Side-chain replacements in a minibinder against an HPt domain

The starting design is a 66-residue minibinder with three helices, modelled against an HPt domain-containing protein from Verrucomicrobiota.

Target sequence: MTKNLRKEIDEVSTKLKGLYRDIGKDGTMELVADFLESTPERLNEMLESLNSPDLKNLRRLAHSYRSVCQIYGLNLMSSICTDLEKSALEEDKVSSEKLVKELKELFRAVVPVMKGNHCSKEMGEK

Starting binder sequence: SEAEYRPAVEALGRAVLEEWLSGRSGGKSPAALVREWVREGLISPEYDEDEVLLQALEAVREIQSQ

Co-folded model of the target and the binder:
Amino acid sequence: MTKNLRKEIDEVSTKLKGLYRDIGKDGTMELVADFLESTPERLNEMLESLNSPDLKNLRRLAHSYRSVCQIYGLNLMSSICTDLEKSALEEDKVSSEKLVKELKELFRAVVPVMKGNHCSKEMGEK
Amino acid sequence: SEAEYRPAVEALGRAVLEEWLSGRSGGKSPAALVREWVREGLISPEYDEDEVLLQALEAVREIQSQ
Repeated sequence: MTKNLRKEIDEVSTKLKGLYRDIGKDGTMELVADFLESTPERLNEMLESLNSPDLKNLRRLAHSYRSVCQIYGLNLMSSICTDLEKSALEEDKVSSEKLVKELKELFRAVVPVMKGNHCSKEMGEK
Repeated sequence: SEAEYRPAVEALGRAVLEEWLSGRSGGKSPAALVREWVREGLISPEYDEDEVLLQALEAVREIQSQ
């Protein structure tokens, strides 16, 4: 696990605290659940779009997911989405596939952090 | 065009924020409101709903951090 991933995890934790303050517990938990449930489908859709005649749909999916990542302070993942938008525009399937797989790996690493914060709040004993 | 798109998305985000703050949303989250507005045609399909949600949440943060 790299220093960049450590920074990503810290930034997510800080952002979740801000969301909790801004929209409350229930709103934050709903956003976190939406993120955890939707991201596998979005990433699979990106992989499937690599089979399309062009990468226009992949570029669109990457743009949308960049916005999602920004909501949660996932700055490293957001940067990868920016790179993915560029590689999709250039019709570079090899680079695009590598970037989608990198997103999947980072998502896998972030999941426990987001679930831990969610679970910790609900299990907050004295 | 980008010159028209950006201000429209930002305005949609603020409209979602205002609806959420009004208390008339029946406890729906900002995310649920955006999805409902897209489904009901209140947000044109040309606008990225994830981007609208981002703008709504950024607007909340700015109000809370004054």

The binder's third helix supplies most of the interface. Its L53, L54 and L57 lie against a patch that includes target I23 and I71, while D50 pairs with target R42 and E51 hydrogen-bonds to target H63. From helix 2, R35 reaches target E30 and D34, and from helix 1, W20 rests on target I23.

Each variant is compared with the reference, meaning the best design so far. All structures and binding outcomes here come from prediction, and none has been measured.

Problem: What happens when the binder takes W20F in helix 1 and V60A in helix 3?

Solution: The pair is predicted to strengthen binding, and this variant becomes the reference. Phenylalanine keeps the contact that tryptophan makes with target I23, while alanine largely withdraws from target D22. Less nonpolar bulk beside that carboxylate may help, but the two effects cannot be separated here.

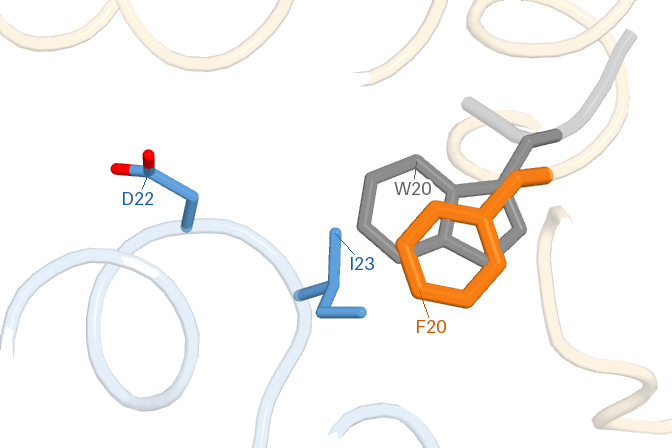
W20F beside target D22 and I23, with the old side chain gray, the new one orange and target residues blue. Each close-up shows one of several predicted models, with close polar atoms joined by dashes; a bond that most other predictions lack is treated as absent in the text.

Problem: How does the binder fare with R35Y in helix 2?

Solution: Predicted affinity is far lower. Arginine forms salt bridges with target E30 and D34, which a neutral tyrosine cannot reproduce. That is the likely cause, although the variant's placement is too uncertain to show what the ring does instead.

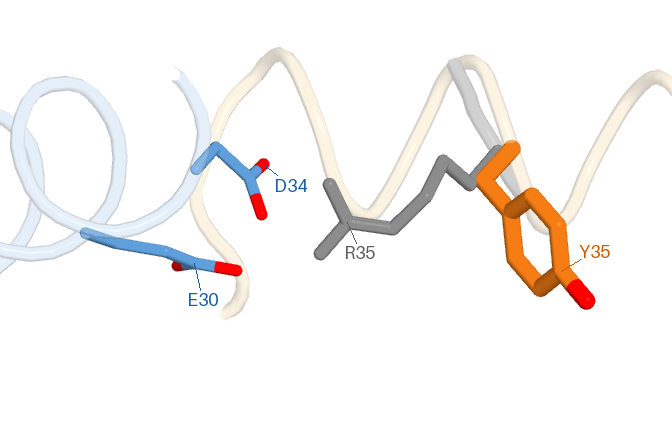
R35Y laid onto the reference pose, near target E30 and D34.

Problem: What does D50H do in the binder's third helix?

Solution: It brings a large predicted loss, with no reliable binding arrangement. The reference aspartate pairs with target R42, hydrogen-bonds to target S64 and sits against target V68. Histidine is bulkier and lacks the negative charge, so it probably suits this site poorly.

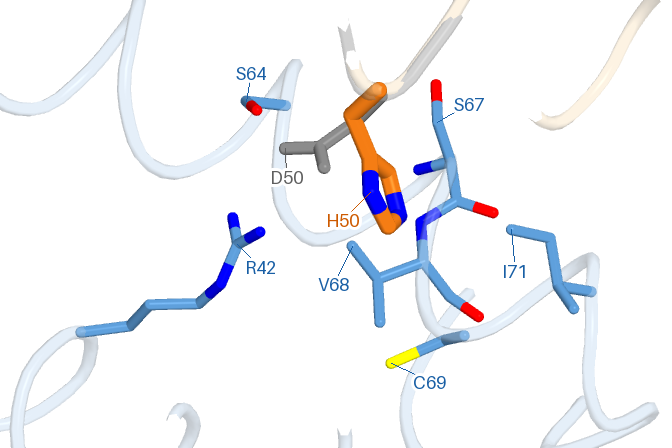
D50H on the reference pose, with target residues including R42, S64 and V68.

Problem: And what of arginine at the same position, D50R?

Solution: This too is predicted to weaken binding greatly. Its new contacts are uncertain, but a long, positive side chain would give up the salt bridge to target R42 and could repel that residue.

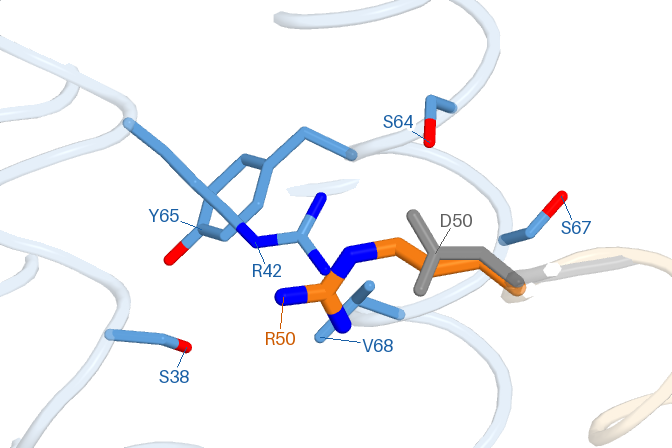
D50R overlaid on the reference, with target residues including S38, R42, S64 and V68.

Problem: How do L53V and L57D, both in binder helix 3, affect binding?

Solution: The predicted loss is large, and the variant cannot be placed with confidence. In the reference, L53 touches target I71, and L57 nestles among target L19, I23, L31 and I71. Burying a carboxylate there would be costly because it must shed water, and the shorter valine may lose reach. Either could contribute.

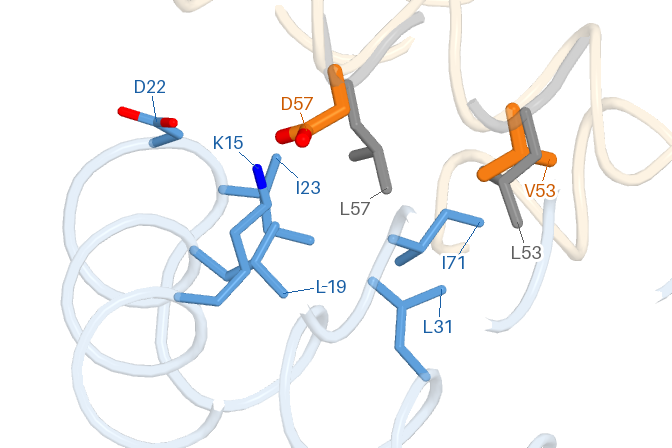
L57D and L53V on the reference pose, around target L19, I23, L31 and I71.

Problem: What follows from placing threonine in binder helix 3 with D50T?

Solution: Binding is predicted to be much weaker, and no dependable pose emerges. Threonine is close to aspartate in size and can hydrogen-bond, but offers target R42 no countercharge. This suggests that being small and polar is not enough here.

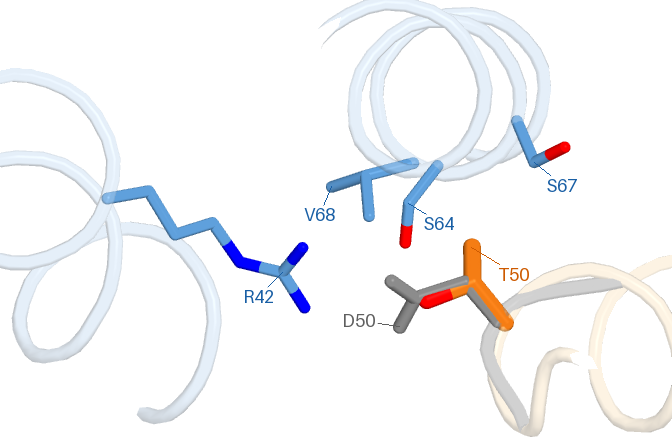
D50T laid onto the reference, near target R42, S64, S67 and V68.

Problem: What if the binder combines A31I and R35M in helix 2 with D50S in helix 3?

Solution: Predicted affinity falls steeply, leaving the bound geometry unresolved. Binder A31 only grazes target L31 and D34, whereas R35 and D50 make salt bridges that methionine and serine cannot. Losing those charges is a plausible explanation, though the larger isoleucine may also matter.

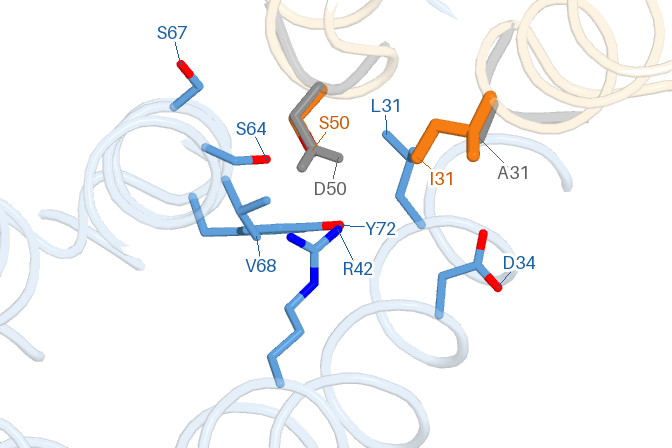
D50S and A31I on the reference pose, with target residues including L31, D34, R42 and S64.

Problem: How does shortening an acidic side chain in binder helix 3, E51D, play out?

Solution: It gives a predicted gain and is carried forward. Aspartate keeps glutamate's hydrogen bond and close contact with target H63 and adds a hydrogen bond to target S67. The shorter side chain seems to position its carboxylate for both partners, even though binder D50 gives up its hydrogen bond to target S64.

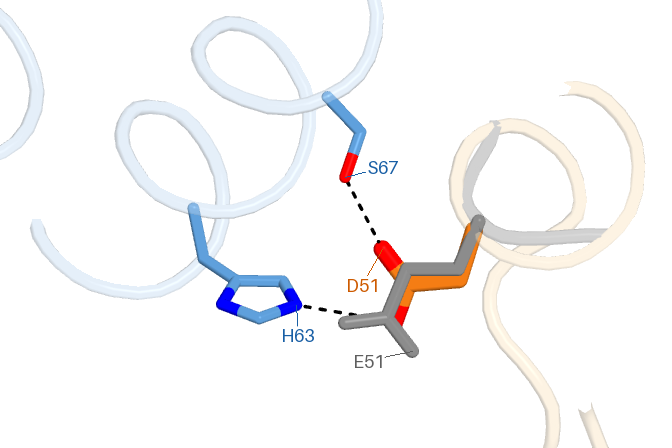
E51D with target H63 and S67.

Problem: What is the effect of L54A, one turn along the same helix?

Solution: The replacement is predicted to weaken binding sharply. Leucine lies across target S67, Q70 and I71, a surface that alanine's methyl group is probably too small to cover. The variant has no trustworthy pose in which to check this.

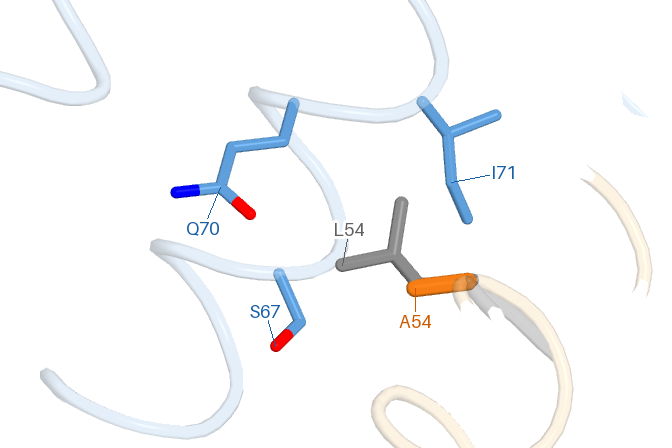
L54A overlaid on the reference, facing target S67, Q70 and I71.

Problem: Where do D50N, A60I and R61Q, all in helix 3, leave the binder?

Solution: They leave it with far lower predicted affinity. N50 still touches target V68 but loses the salt bridge to target R42. I60 presses against target D22, and Q61 removes a positive charge near target K15, which ought to ease repulsion. The missing salt bridge fits the other results at position 50, although this variant does not isolate it.

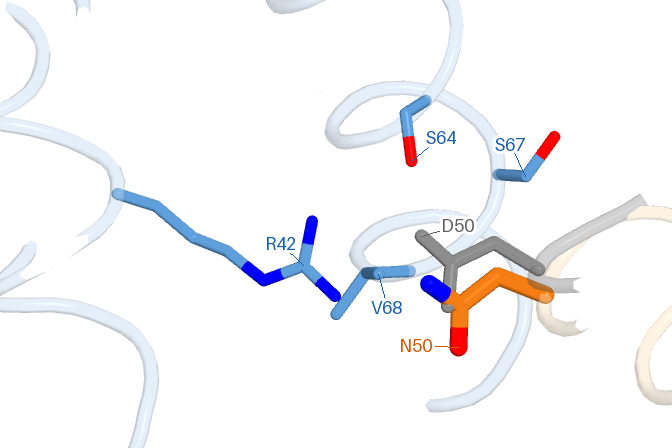
D50N among target R42, S64, S67 and V68.

Problem: What comes of pairing F20M in binder helix 1 with L53V in helix 3?

Solution: The result is a large predicted loss and an uncertain placement. The variant gives up an aromatic ring against target I23 and shortens the side chain against target I71. Both variants containing L53V fare badly, which casts suspicion on valine, but it is never tested alone.

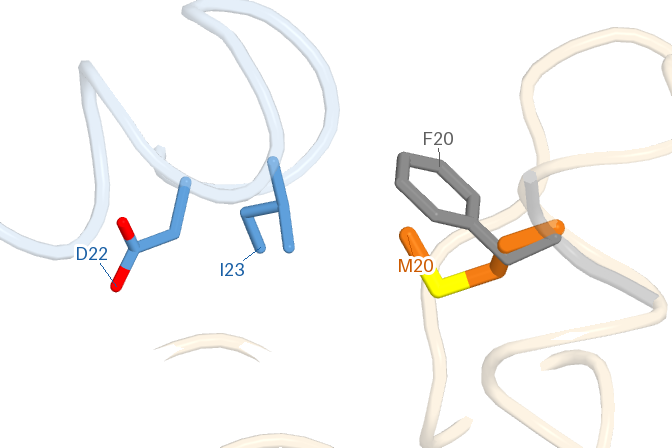
F20M on the reference pose, beside target D22 and I23.

Problem: Does L17I in binder helix 1 alter the picture?

Solution: Predicted affinity is higher, making this the new reference. Leucine has no consistent target contact, and isoleucine only brushes target I23. Elsewhere, binder L53 gains a contact with target L31, so the change in branching may act indirectly by adjusting how the helices sit.

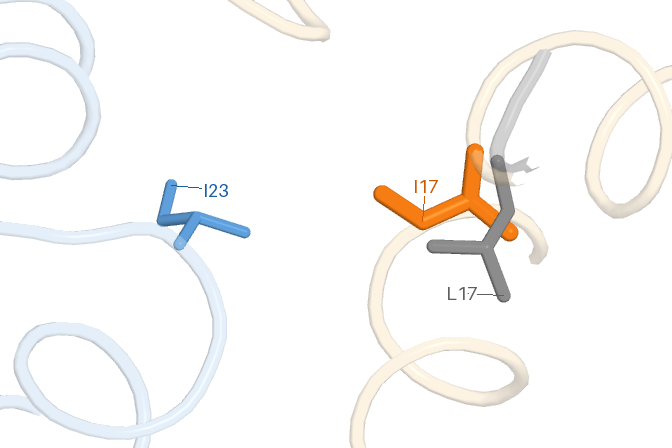
L17I near target I23.

Problem: How does the binder respond to A60T, toward the end of helix 3?

Solution: Predicted binding weakens, so alanine stays. Where alanine skims target D22 and I23, threonine leans on D22, and binder L53 loses its contact with target L31. Extra bulk here may nudge the helix out of place, consistent with the variants involving valine and isoleucine at this position.

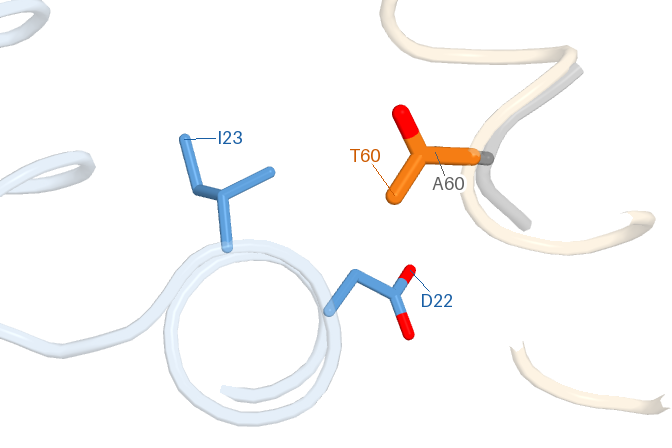
A60T next to target D22 and I23.

Problem: What does exchanging an acid for its amide, D51N, do in binder helix 3?

Solution: A large predicted loss follows, with no settled pose. Aspartate hydrogen-bonds to target H63 and S67. Asparagine has nearly the same shape, but it is neutral and swaps an acceptor oxygen for a donor group, so the carboxylate itself appears to matter.

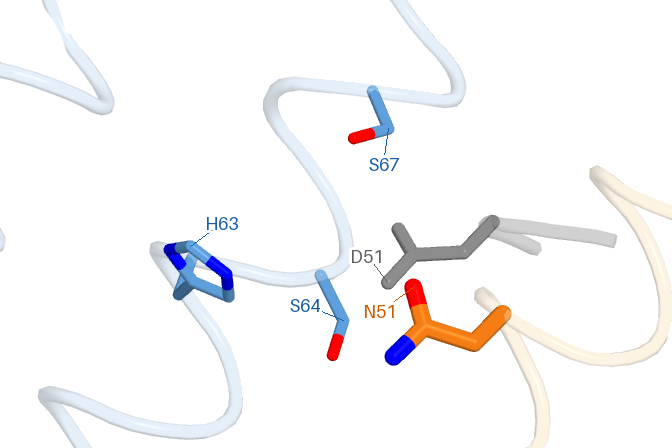
D51N with target H63, S64 and S67.

Problem: How does leucine compare with arginine in binder helix 2, as R35L?

Solution: It is predicted to weaken binding substantially. Leucine's contacts cannot be assigned reliably, but it has no way to form arginine's salt bridges with target E30 and D34. Together with R35Y, this points to a need for positive charge opposite that acidic pair.

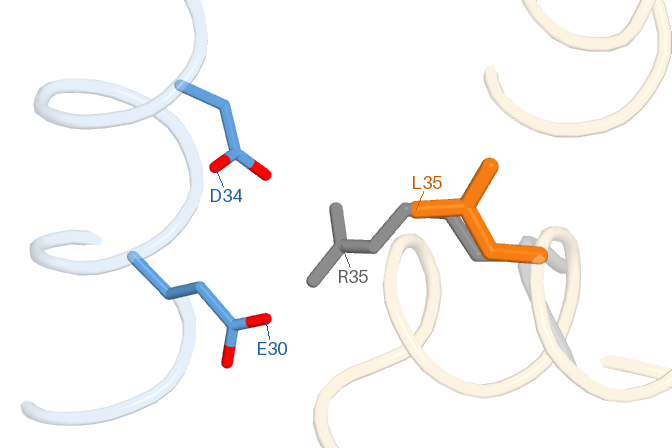
R35L laid onto the reference pose, opposite target E30 and D34.

Problem: What happens with A11E and F20W in binder helix 1, plus G27A in the following loop?

Solution: The combination earns a predicted gain, and all three are kept. Binder positions 11 and 27 have no lasting target contact before or after. Phenylalanine rests on target I23, whereas tryptophan only lightly meets I23 and the target's own G27. Meanwhile, binder K28 and S29 gain contacts with target E30 and L31, respectively. The loop may settle more favorably, but no single replacement can take the credit.

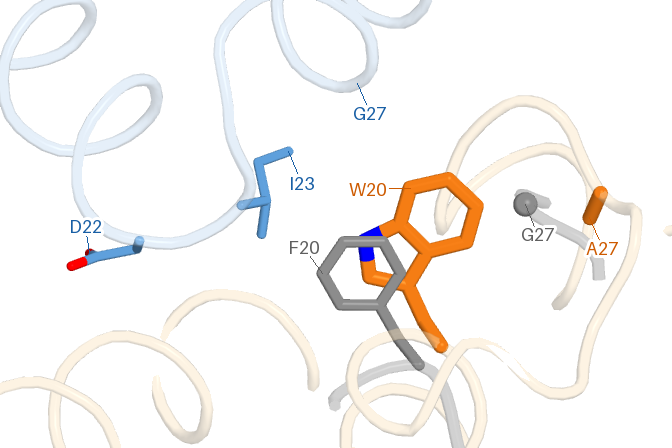
Binder F20W and G27A, with target D22, I23 and G27.

Problem: How does the binder fare with I17R in helix 1, D48S in the loop before helix 3, and D51V in that helix?

Solution: Predicted affinity is much lower, and the binding arrangement is unclear. Valine cannot make D51's hydrogen bonds to target H63 and S67, serine may not preserve D48's bond to target S64, and arginine puts a charge near target I23. D51N makes position 51 a likely contributor, without clearing the other two.

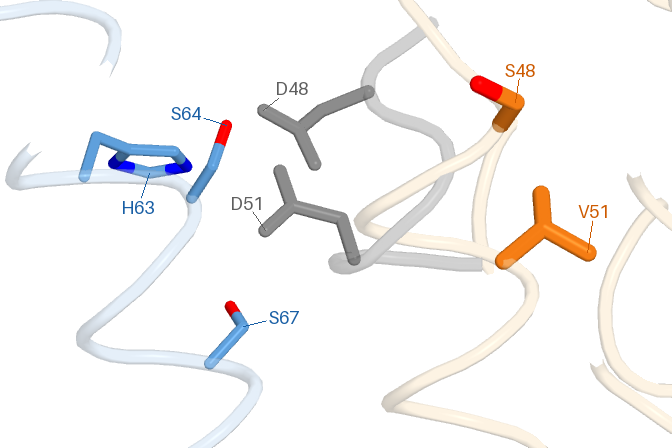
D51V and D48S on the reference pose, near target H63, S64 and S67.

The best design overall carries A11E, L17I, G27A, E51D and V60A, with position 20 back at its original tryptophan. Its predicted affinity is far higher than the starting design's, and its interface is modelled with confidence.

Final binder sequence: SEAEYRPAVEELGRAVIEEWLSGRSGAKSPAALVREWVREGLISPEYDEDDVLLQALEAAREIQSQ

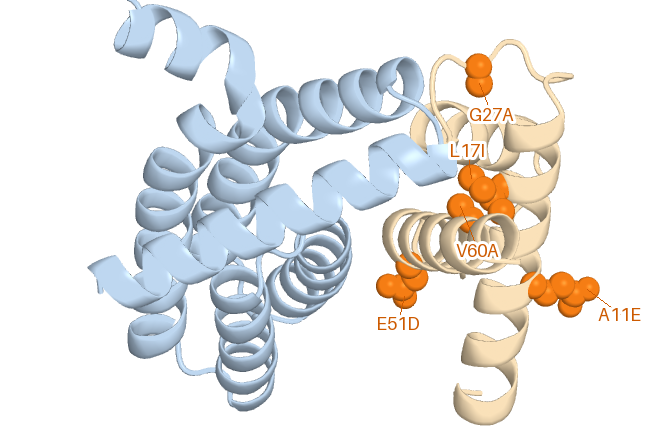
The whole final complex, with the target pale blue, the binder pale orange and side chains that differ from the start as orange spheres.

Against this target, the predictions favor a nonpolar center flanked by well-matched charges. Binder L53, L54 and L57 together cover target L19, I23, L31 and I71, and variants that shorten these leucines or add charge among them bring large predicted losses. Around them, the binder does best with arginine at 35 facing target D34, aspartate at 50 facing target R42, and aspartate at 51 bridging target H63 and S67. Binder D48 adds a hydrogen bond to target S64, though its contribution is never isolated.

At the edges, the predictions favor isoleucine at binder position 17 and a small alanine at 60, and every reference keeps an aromatic ring at 20. The changes to avoid are added bulk beside target D22, trimming of the central leucines, and removal of the charge at binder positions 35, 50 or 51, even with a side chain of similar size.